# Side-chain replacements in an antibody Fv against NusB

The target is NusB from Campylobacteraceae, a bacterial transcription antitermination protein. Its binding site is mostly helical, with a short loop, and combines a hydrophobic patch with many acidic side chains.

Target sequence: MATRHQARQAVVSLLYAYEMGTDSKEFLEEFLEDKKIRNERKTQVVETFNKILEKKDDIDNVFKQHLKDEDISKVGLVERSIIRLGIFEIKFADTDKAVVINEAIELAKELASDTSPRFVNAILDKVSK

Starting Fv: VH: QVELVQSGAEVKKPGESLKISCKGSGYSFDIYWIGWVRQAPGKGLEWMGEIYPGKSKTEYSPSFQGQVTISADKSISTAYLQWSSLKASDTAMYYCARSEFIGHLFDYWGQGTLVTVSS VL: DIALTQPASVSGSPGQSITISCTGTSSDVGRRNRVSWYQQHPGKAPKLMIYDVSRRPSGVSNRFSGSKSGNTASLTISGLQAEDEADYYCSSYDSSLKAFVFGGGTKLTVL

Predicted complex (target, then binder):
Amino acid sequence: MATRHQARQAVVSLLYAYEMGTDSKEFLEEFLEDKKIRNERKTQVVETFNKILEKKDDIDNVFKQHLKDEDISKVGLVERSIIRLGIFEIKFADTDKAVVINEAIELAKELASDTSPRFVNAILDKVSK
Amino acid sequence: QVELVQSGAEVKKPGESLKISCKGSGYSFDIYWIGWVRQAPGKGLEWMGEIYPGKSKTEYSPSFQGQVTISADKSISTAYLQWSSLKASDTAMYYCARSEFIGHLFDYWGQGTLVTVSS
Amino acid sequence: DIALTQPASVSGSPGQSITISCTGTSSDVGRRNRVSWYQQHPGKAPKLMIYDVSRRPSGVSNRFSGSKSGNTASLTISGLQAEDEADYYCSSYDSSLKAFVFGGGTKLTVL
């Protein structure tokens, strides 16, 4: 059974792979299968991923507001993926901000660099509901 | 709301070229596949191929590879299906339909474009 | 060409239930939950009725249900109504071919 944290980790991985240039439906579905993300949980992960893509412009407008030079391209790809999920959850999924920030910090510790948890926290702390 | 609007019916002769269009509105065009589906008169549905405009990725059915060209212009939210030389056997209704990036279904369909190829 | 197998026609009376079958192989219908069902009235574009074997899109009546057993998917329509008279197609996606595959279609007649 995949936890909510494992589901978030999967969404971040899909966002990362998508931005890295993956164009294979099969590759992404095999990834979810390998992580034991199936049935209802797979549906939820895929829906969240697709909704983030749908709202990407709105999410990135919020993201840019909290960057000095409004340039997302200077942020590492894993950090971008974590922050985009976080903004989506705060602004569009009505998830408690403290929960979103705690989960994003844990994802940054697991998937990104030593400085990433502080950076992710700093951006998401400024996002208003 | 989500809408796919196709170009009008075509009557052509064998050997002529043709390019038909499918314009998407009410959604972010470049993050959905647009597929093309053929239906010959009195026959079933056949998937011809699809394009993902945001990555310029095109996939073709093995049955249609090399026989048609699928393309898109993101700036006007439009996908295209084109033939360089039509055959009488290309007479059919042609639909465009939308699918999510990791989708295995077509959730919205265009109204269809009837192409008639006869001498 | 590989196609999913459907009966050419089925019929039922108003108020009854009918089932339309869609038979493939383990690699398309059997292994993965990728089967969709489309309804097509004469002269109209197909409409998505069922996806992921058994899920209904918003706005589709709960009289329509889907299931799968082994390599056969089924669409069940309960409480048949005259407007259900249409052609029905199943589909799946074959990742190795990178292709959607449709069934041959089933004509439903409501008597």

All structures and binding outcomes here come from computation, not measurement. Binder residues are marked VH or VL, and unmarked residues belong to the target. Numbering runs sequentially along each chain, without an antibody scheme. The starting Fv is the first running best.

## Round 1: VH Ile102→Tyr

If VH Ile102→Tyr goes into the binder, is the complex more or less stable?

Prediction: Far less stable.

In CDR-H3, the isoleucine nestles against Leu14, Leu28, Glu29, Val46 and Phe49. The variant cannot be placed reliably, so its contacts are unknown. A bulky ring with a polar tip may fit this largely hydrophobic patch poorly.

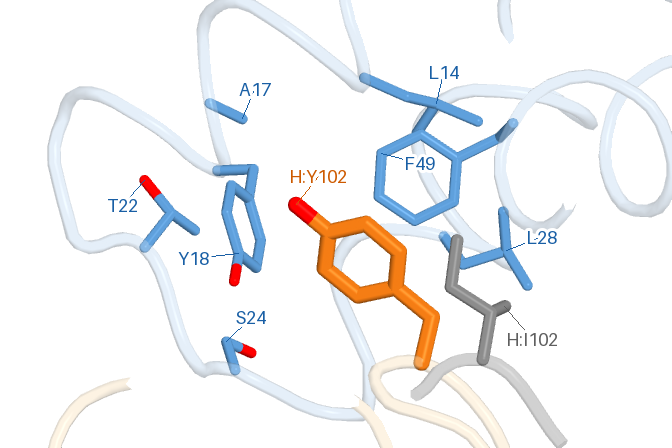
VH Ile102→Tyr, with the old side chain gray, the new one orange, and target residues including Leu14, Leu28 and Phe49 blue. Throughout, dashed lines are the polar contacts of just the one model drawn; the description keeps to bonds found in a majority of the models.

## Round 2: VH Tyr52→Asn

Is binding diminished in the VH Tyr52→Asn variant?

Prediction: Yes, greatly diminished.

This CDR-H2 tyrosine lies against Tyr18 and hydrogen-bonds to it. No dependable arrangement emerges with asparagine, which probably lacks the reach and surface to do both jobs.

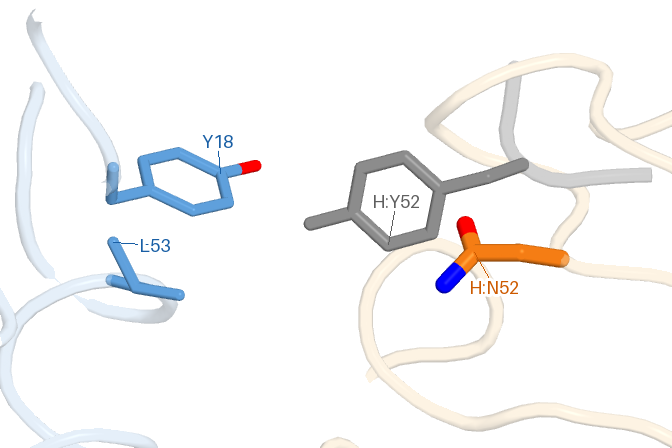
VH Tyr52→Asn with target Tyr18 and Leu53.

## Round 3: VH Tyr32→Leu

Does binding get worse or better with VH Tyr32→Leu?

Prediction: Much worse, most likely.

The CDR-H1 tyrosine hydrogen-bonds to Glu54, which a leucine side chain cannot do. That may explain the loss, although the variant's bound structure is uncertain.

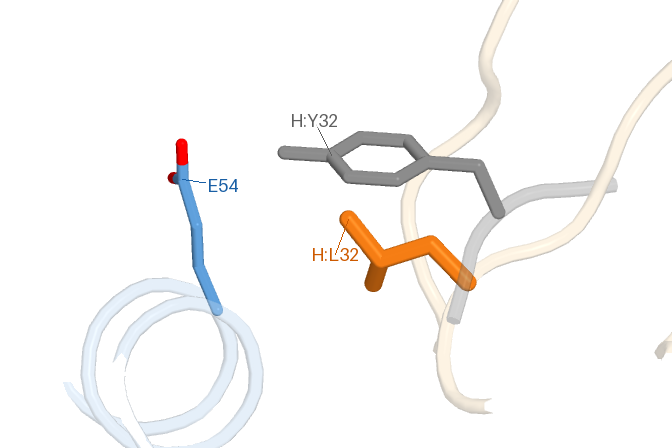
VH Tyr32→Leu with target Glu54.

## Round 4: VH Ile31→Tyr

How would you characterize the impact of VH Ile31→Tyr on the bound state?

Prediction: It is strongly stabilized, and this variant becomes the running best.

Isoleucine in CDR-H1 touches Leu53 and Glu54. Tyrosine lies along Leu53, Lys56 and Asp57 and hydrogen-bonds to Asp57, so a ring with a polar tip seems to suit this mixed surface. Among other shifts, VH Ser28 gains a bond to the Glu54 backbone and VH Phe101 reaches Leu53.

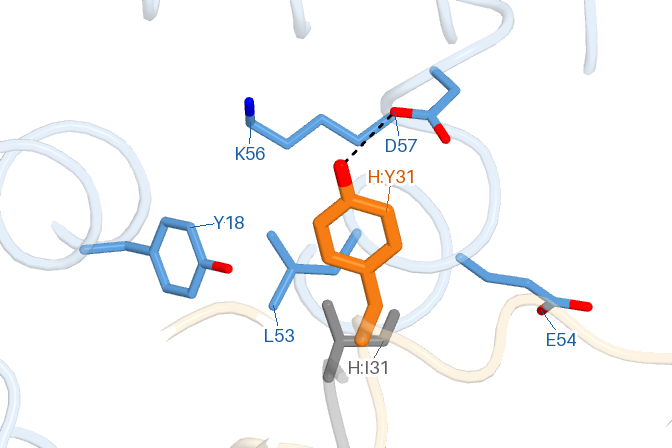
VH Ile31→Tyr with target Leu53, Glu54, Lys56 and Asp57.

## Round 5: VH Lys55→Arg/VL Tyr51→Lys

Would one anticipate VH Lys55→Arg/VL Tyr51→Lys to bind less well than the running best?

Prediction: No, better binding is anticipated. Both replacements carry forward.

In CDR-H2, VH Lys55 touches Tyr18, bonds to its backbone and forms a salt bridge with Asp23. Arginine gives up that bridge, but its branched, donor-rich tip bonds to the backbones of Tyr18, Gly21 and Thr22. In the framework, VL Tyr51 only grazes Glu47, and its replacement makes no lasting contact. The contacts hint at the arginine, but neither replacement is tested alone.

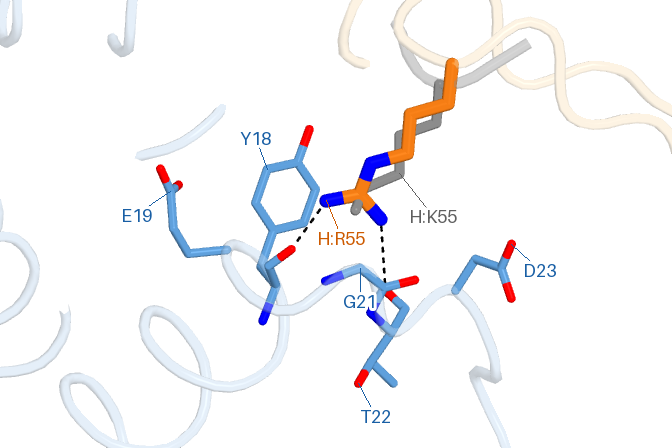
VH Lys55→Arg with target Tyr18, Gly21, Thr22 and Asp23.

## Round 6: VH Tyr32→Glu

Should you prioritize VH Tyr32→Glu when choosing binders to make?

Prediction: No, binding falls sharply.

Glutamate still touches Glu54 but bonds to its backbone instead of its side chain. VH Tyr31 loses its bond to Asp57, although VH Ser28 gains backbone bonds. Placing an acid beside Glu54 plausibly causes repulsion and shifts the loop.

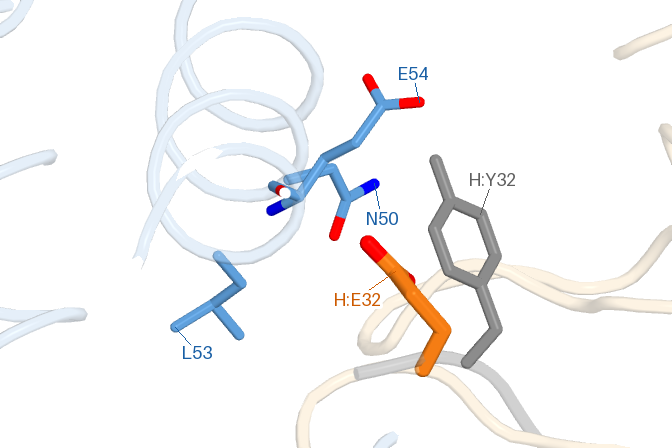
VH Tyr32→Glu with target Asn50, Leu53 and Glu54.

## Round 7: VH Ser28→His

With VH Ser28→His in the binder, is the complex more or less stable?

Prediction: Less stable.

This CDR-H1 serine hydrogen-bonds to both the backbone and side chain of Glu54. Histidine touches and bonds to Asp57 instead, apparently a poor exchange for the small hydroxyl's close fit.

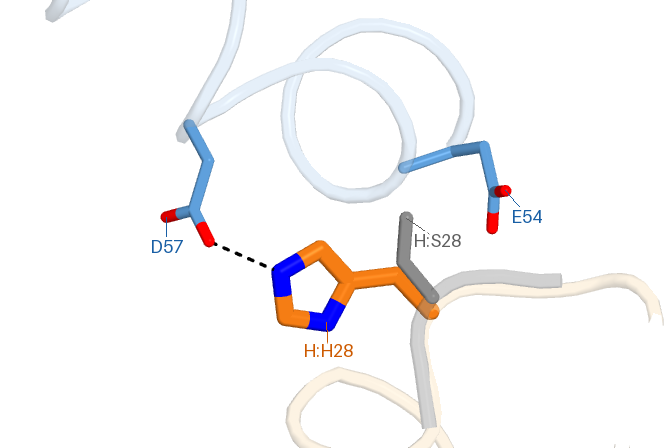
VH Ser28→His with target Glu54 and Asp57.

## Round 8: VL Arg32→Tyr/VL Arg34→Gly

Is binding diminished by VL Arg32→Tyr/VL Arg34→Gly?

Prediction: Yes, diminished.

Both CDR-L1 arginines form salt bridges with Glu26, and VL Arg34 also pairs with Glu29. The tyrosine merely brushes Glu29, and the glycine holds no contact. Losing positive charge opposite an acidic helix is the likely cause, though each replacement's share is unknown.

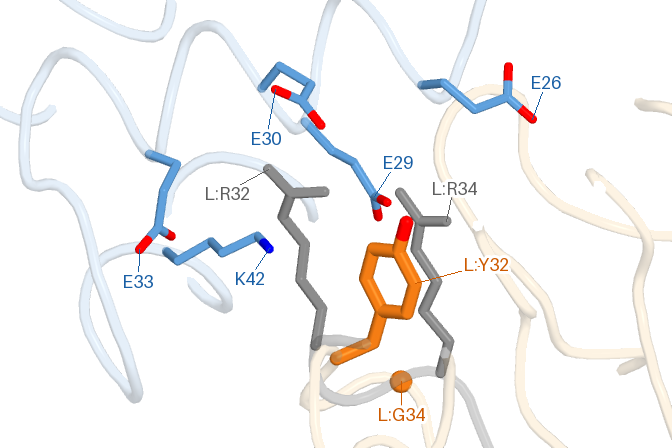
VL Arg32→Tyr/VL Arg34→Gly with target Glu26, Glu29, Glu30 and Glu33.

## Round 9: VH Ser28→Tyr

Can you tell whether binding gets worse or better with VH Ser28→Tyr?

Prediction: Far worse, most likely.

Tyrosine rests on Glu54 and bonds to Asp58, giving up serine's hydrogen bonds to Glu54. As with histidine, a larger residue finds another partner, which suggests that staying bonded to Glu54 matters more.

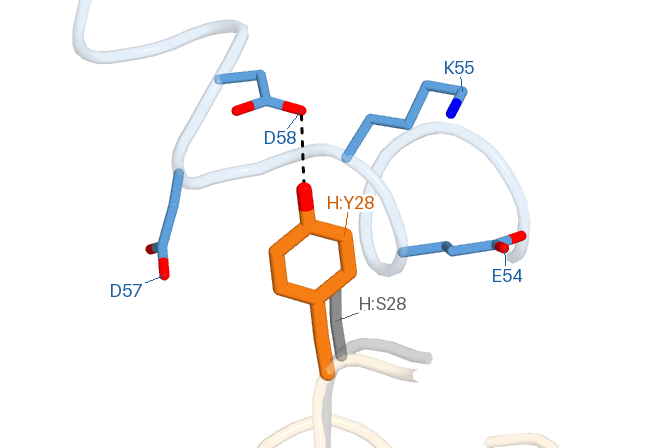
VH Ser28→Tyr with target Glu54, Lys55, Asp57 and Asp58.

## Round 10: VH Tyr31→Phe

What does VH Tyr31→Phe do to the bound state?

Prediction: The bound state is destabilized.

Phenylalanine stays against Leu53 and Lys56 but loses the contact and hydrogen bond with Asp57. Since only the hydroxyl is removed, that group probably supplies part of tyrosine's advantage.

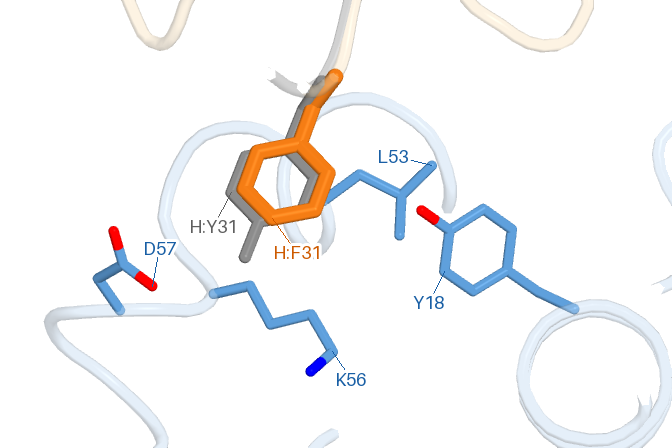
VH Tyr31→Phe with target Leu53, Lys56 and Asp57.

## Round 11: VH Ser99→Pro

Would one expect VH Ser99→Pro to bind less well than the running best?

Prediction: Yes, much weaker binding is expected.

Either residue at this CDR-H3 position scarcely reaches Lys25, so direct contacts do not explain the result. Elsewhere, VH Tyr31 loses its Leu53 contact and Asp57 bond, and VH Tyr32 its Glu54 bond. Proline's constrained backbone may disturb the neighboring loop.

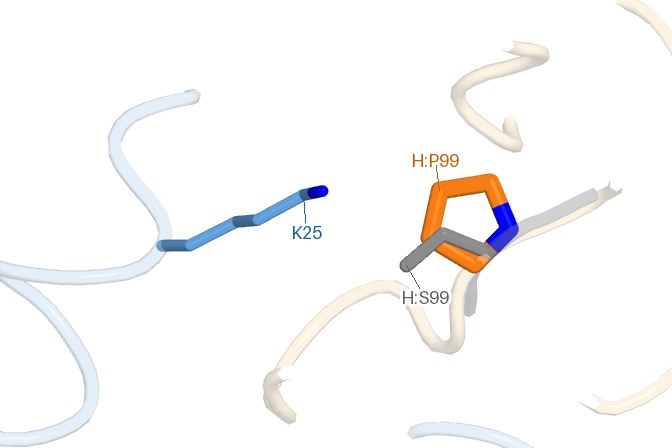
VH Ser99→Pro with target Lys25.

## Round 12: VH Glu100→Asp

Does VH Glu100→Asp deserve priority among binders to make?

Prediction: No, binding drops steeply.

Both acids touch and hydrogen-bond to Asn50. Further along CDR-H3, however, bonds disappear between the VH Ile102 backbone and Asn50, the VH Gly103 backbone and Lys25, and VH His104 and Glu29. The shorter side chain may pull the loop out of position to keep its own contact.

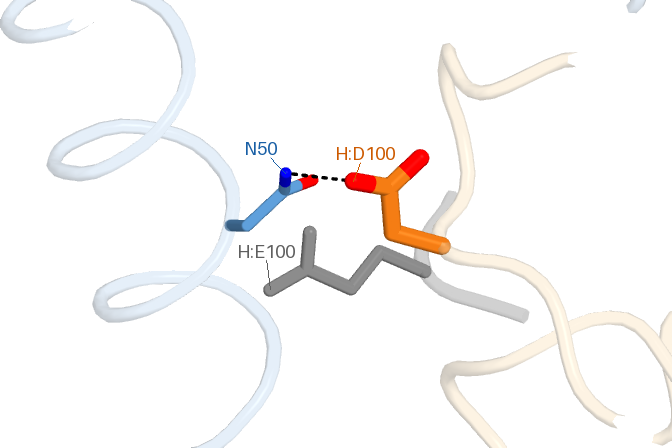
VH Glu100→Asp with target Asn50.

## Round 13: VH Tyr31→Ile/VH Arg55→Lys

If VH Tyr31→Ile/VH Arg55→Lys goes in, is the complex more or less stable?

Prediction: Much less stable.

Both positions return to their starting residues. Isoleucine loses Lys56 and Asp57, while lysine loses the backbone bonds to Gly21 and Thr22. This agrees with rounds 4 and 5 but does not separate the two effects.

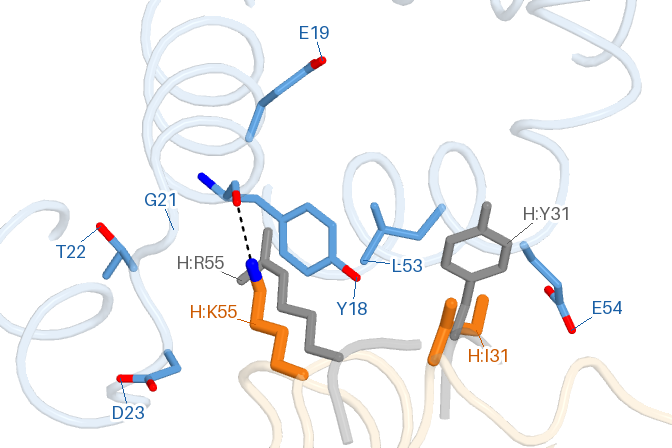
VH Tyr31→Ile/VH Arg55→Lys with target Tyr18, Gly21, Thr22, Leu53 and Glu54.

## Round 14: VL Arg32→Asp

Does VL Arg32→Asp diminish binding?

Prediction: Yes, it does.

Arginine pairs with Glu26 and leans on Glu29 and Glu30, whereas aspartate makes no persistent contact. Positive charge appears to suit this acidic stretch, even with Lys42 nearby.

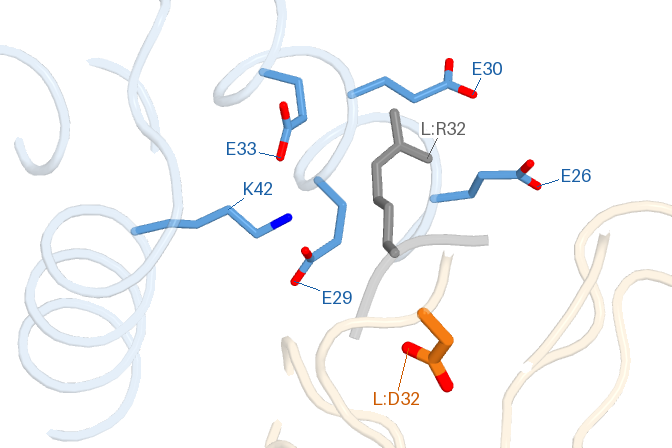
VL Arg32→Asp with target Glu26, Glu29, Glu30 and Lys42.

## Round 15: VH His104→Trp

Is binding worse or better with VH His104→Trp?

Prediction: Better, most likely. This variant becomes the running best.

The CDR-H3 histidine touches Lys25 and hydrogen-bonds to Glu29. Tryptophan keeps both interactions and also packs against Glu29. VH Ile102 and VL Tyr93 now meet Lys25, and VL Ser95 bonds to Glu26, though VH Glu100 loses its bond to Asn50. The larger ring probably fills the space better while retaining an NH donor.

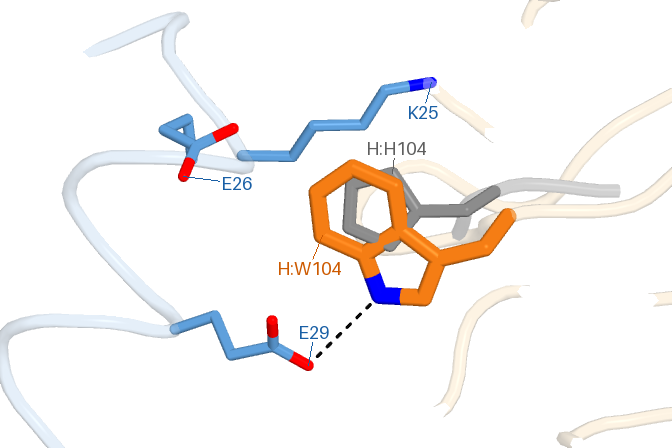
VH His104→Trp with target Lys25, Glu26 and Glu29.

## Round 16: VH Gly54→Lys

How would you describe the effect of VH Gly54→Lys on the bound state?

Prediction: It is essentially unaltered, and the running best keeps glycine.

This CDR-H2 glycine has no regular partner, and lysine only skims Tyr18. The added charge seems to find nothing to pair with.

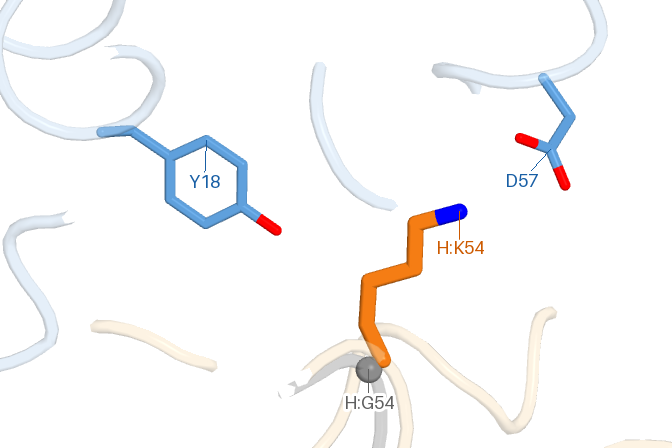
VH Gly54→Lys with target Tyr18 and Asp57.

## The overall best design

The round 15 variant ranks highest, with far better predicted binding than the start and a confidently modeled interface. It carries VH Ile31→Tyr/VH Lys55→Arg/VH His104→Trp/VL Tyr51→Lys.

Final Fv: VH: QVELVQSGAEVKKPGESLKISCKGSGYSFDYYWIGWVRQAPGKGLEWMGEIYPGRSKTEYSPSFQGQVTISADKSISTAYLQWSSLKASDTAMYYCARSEFIGWLFDYWGQGTLVTVSS VL: DIALTQPASVSGSPGQSITISCTGTSSDVGRRNRVSWYQQHPGKAPKLMIKDVSRRPSGVSNRFSGSKSGNTASLTISGLQAEDEADYYCSSYDSSLKAFVFGGGTKLTVL

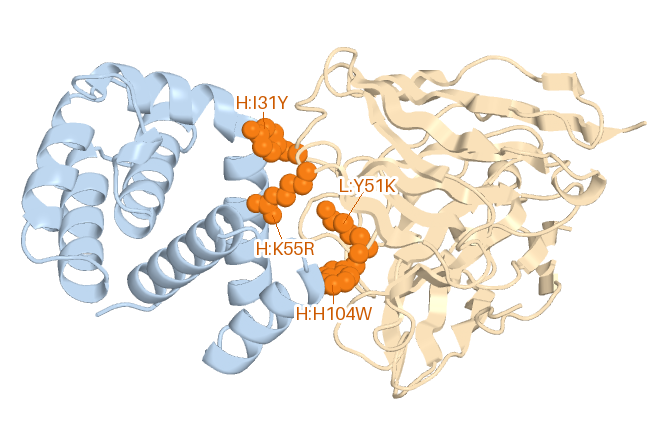
The final complex, with the target pale blue, the binder pale orange, and side chains that differ from the start as orange spheres.

## What this target wants from a binder

At the center, the predictions favor hydrophobic VH Phe101 and VH Ile102 against the patch around Leu28 and Phe49, with VH Trp104 covering Lys25 and Glu29. Around them, they favor tyrosines that both pack and hydrogen-bond: VH Tyr31 with Asp57, VH Tyr32 with Glu54, and VH Tyr52 with Tyr18. Small, polar VH Ser28 suits Glu54, and arginines at VL 32 and VL 34 suit the acidic helix. VH Arg55 engages the target's loop backbone, though its support comes only from paired replacements.

The predictions argue against bulky rings at VH 28, tyrosine at VH 102, removing the hydrogen-bonding tyrosines, and acids at VH 32 or VL 32. They also favor keeping VH Ser99 and VH Glu100, where proline and aspartate respectively leave the local contact intact but cost hydrogen bonds elsewhere.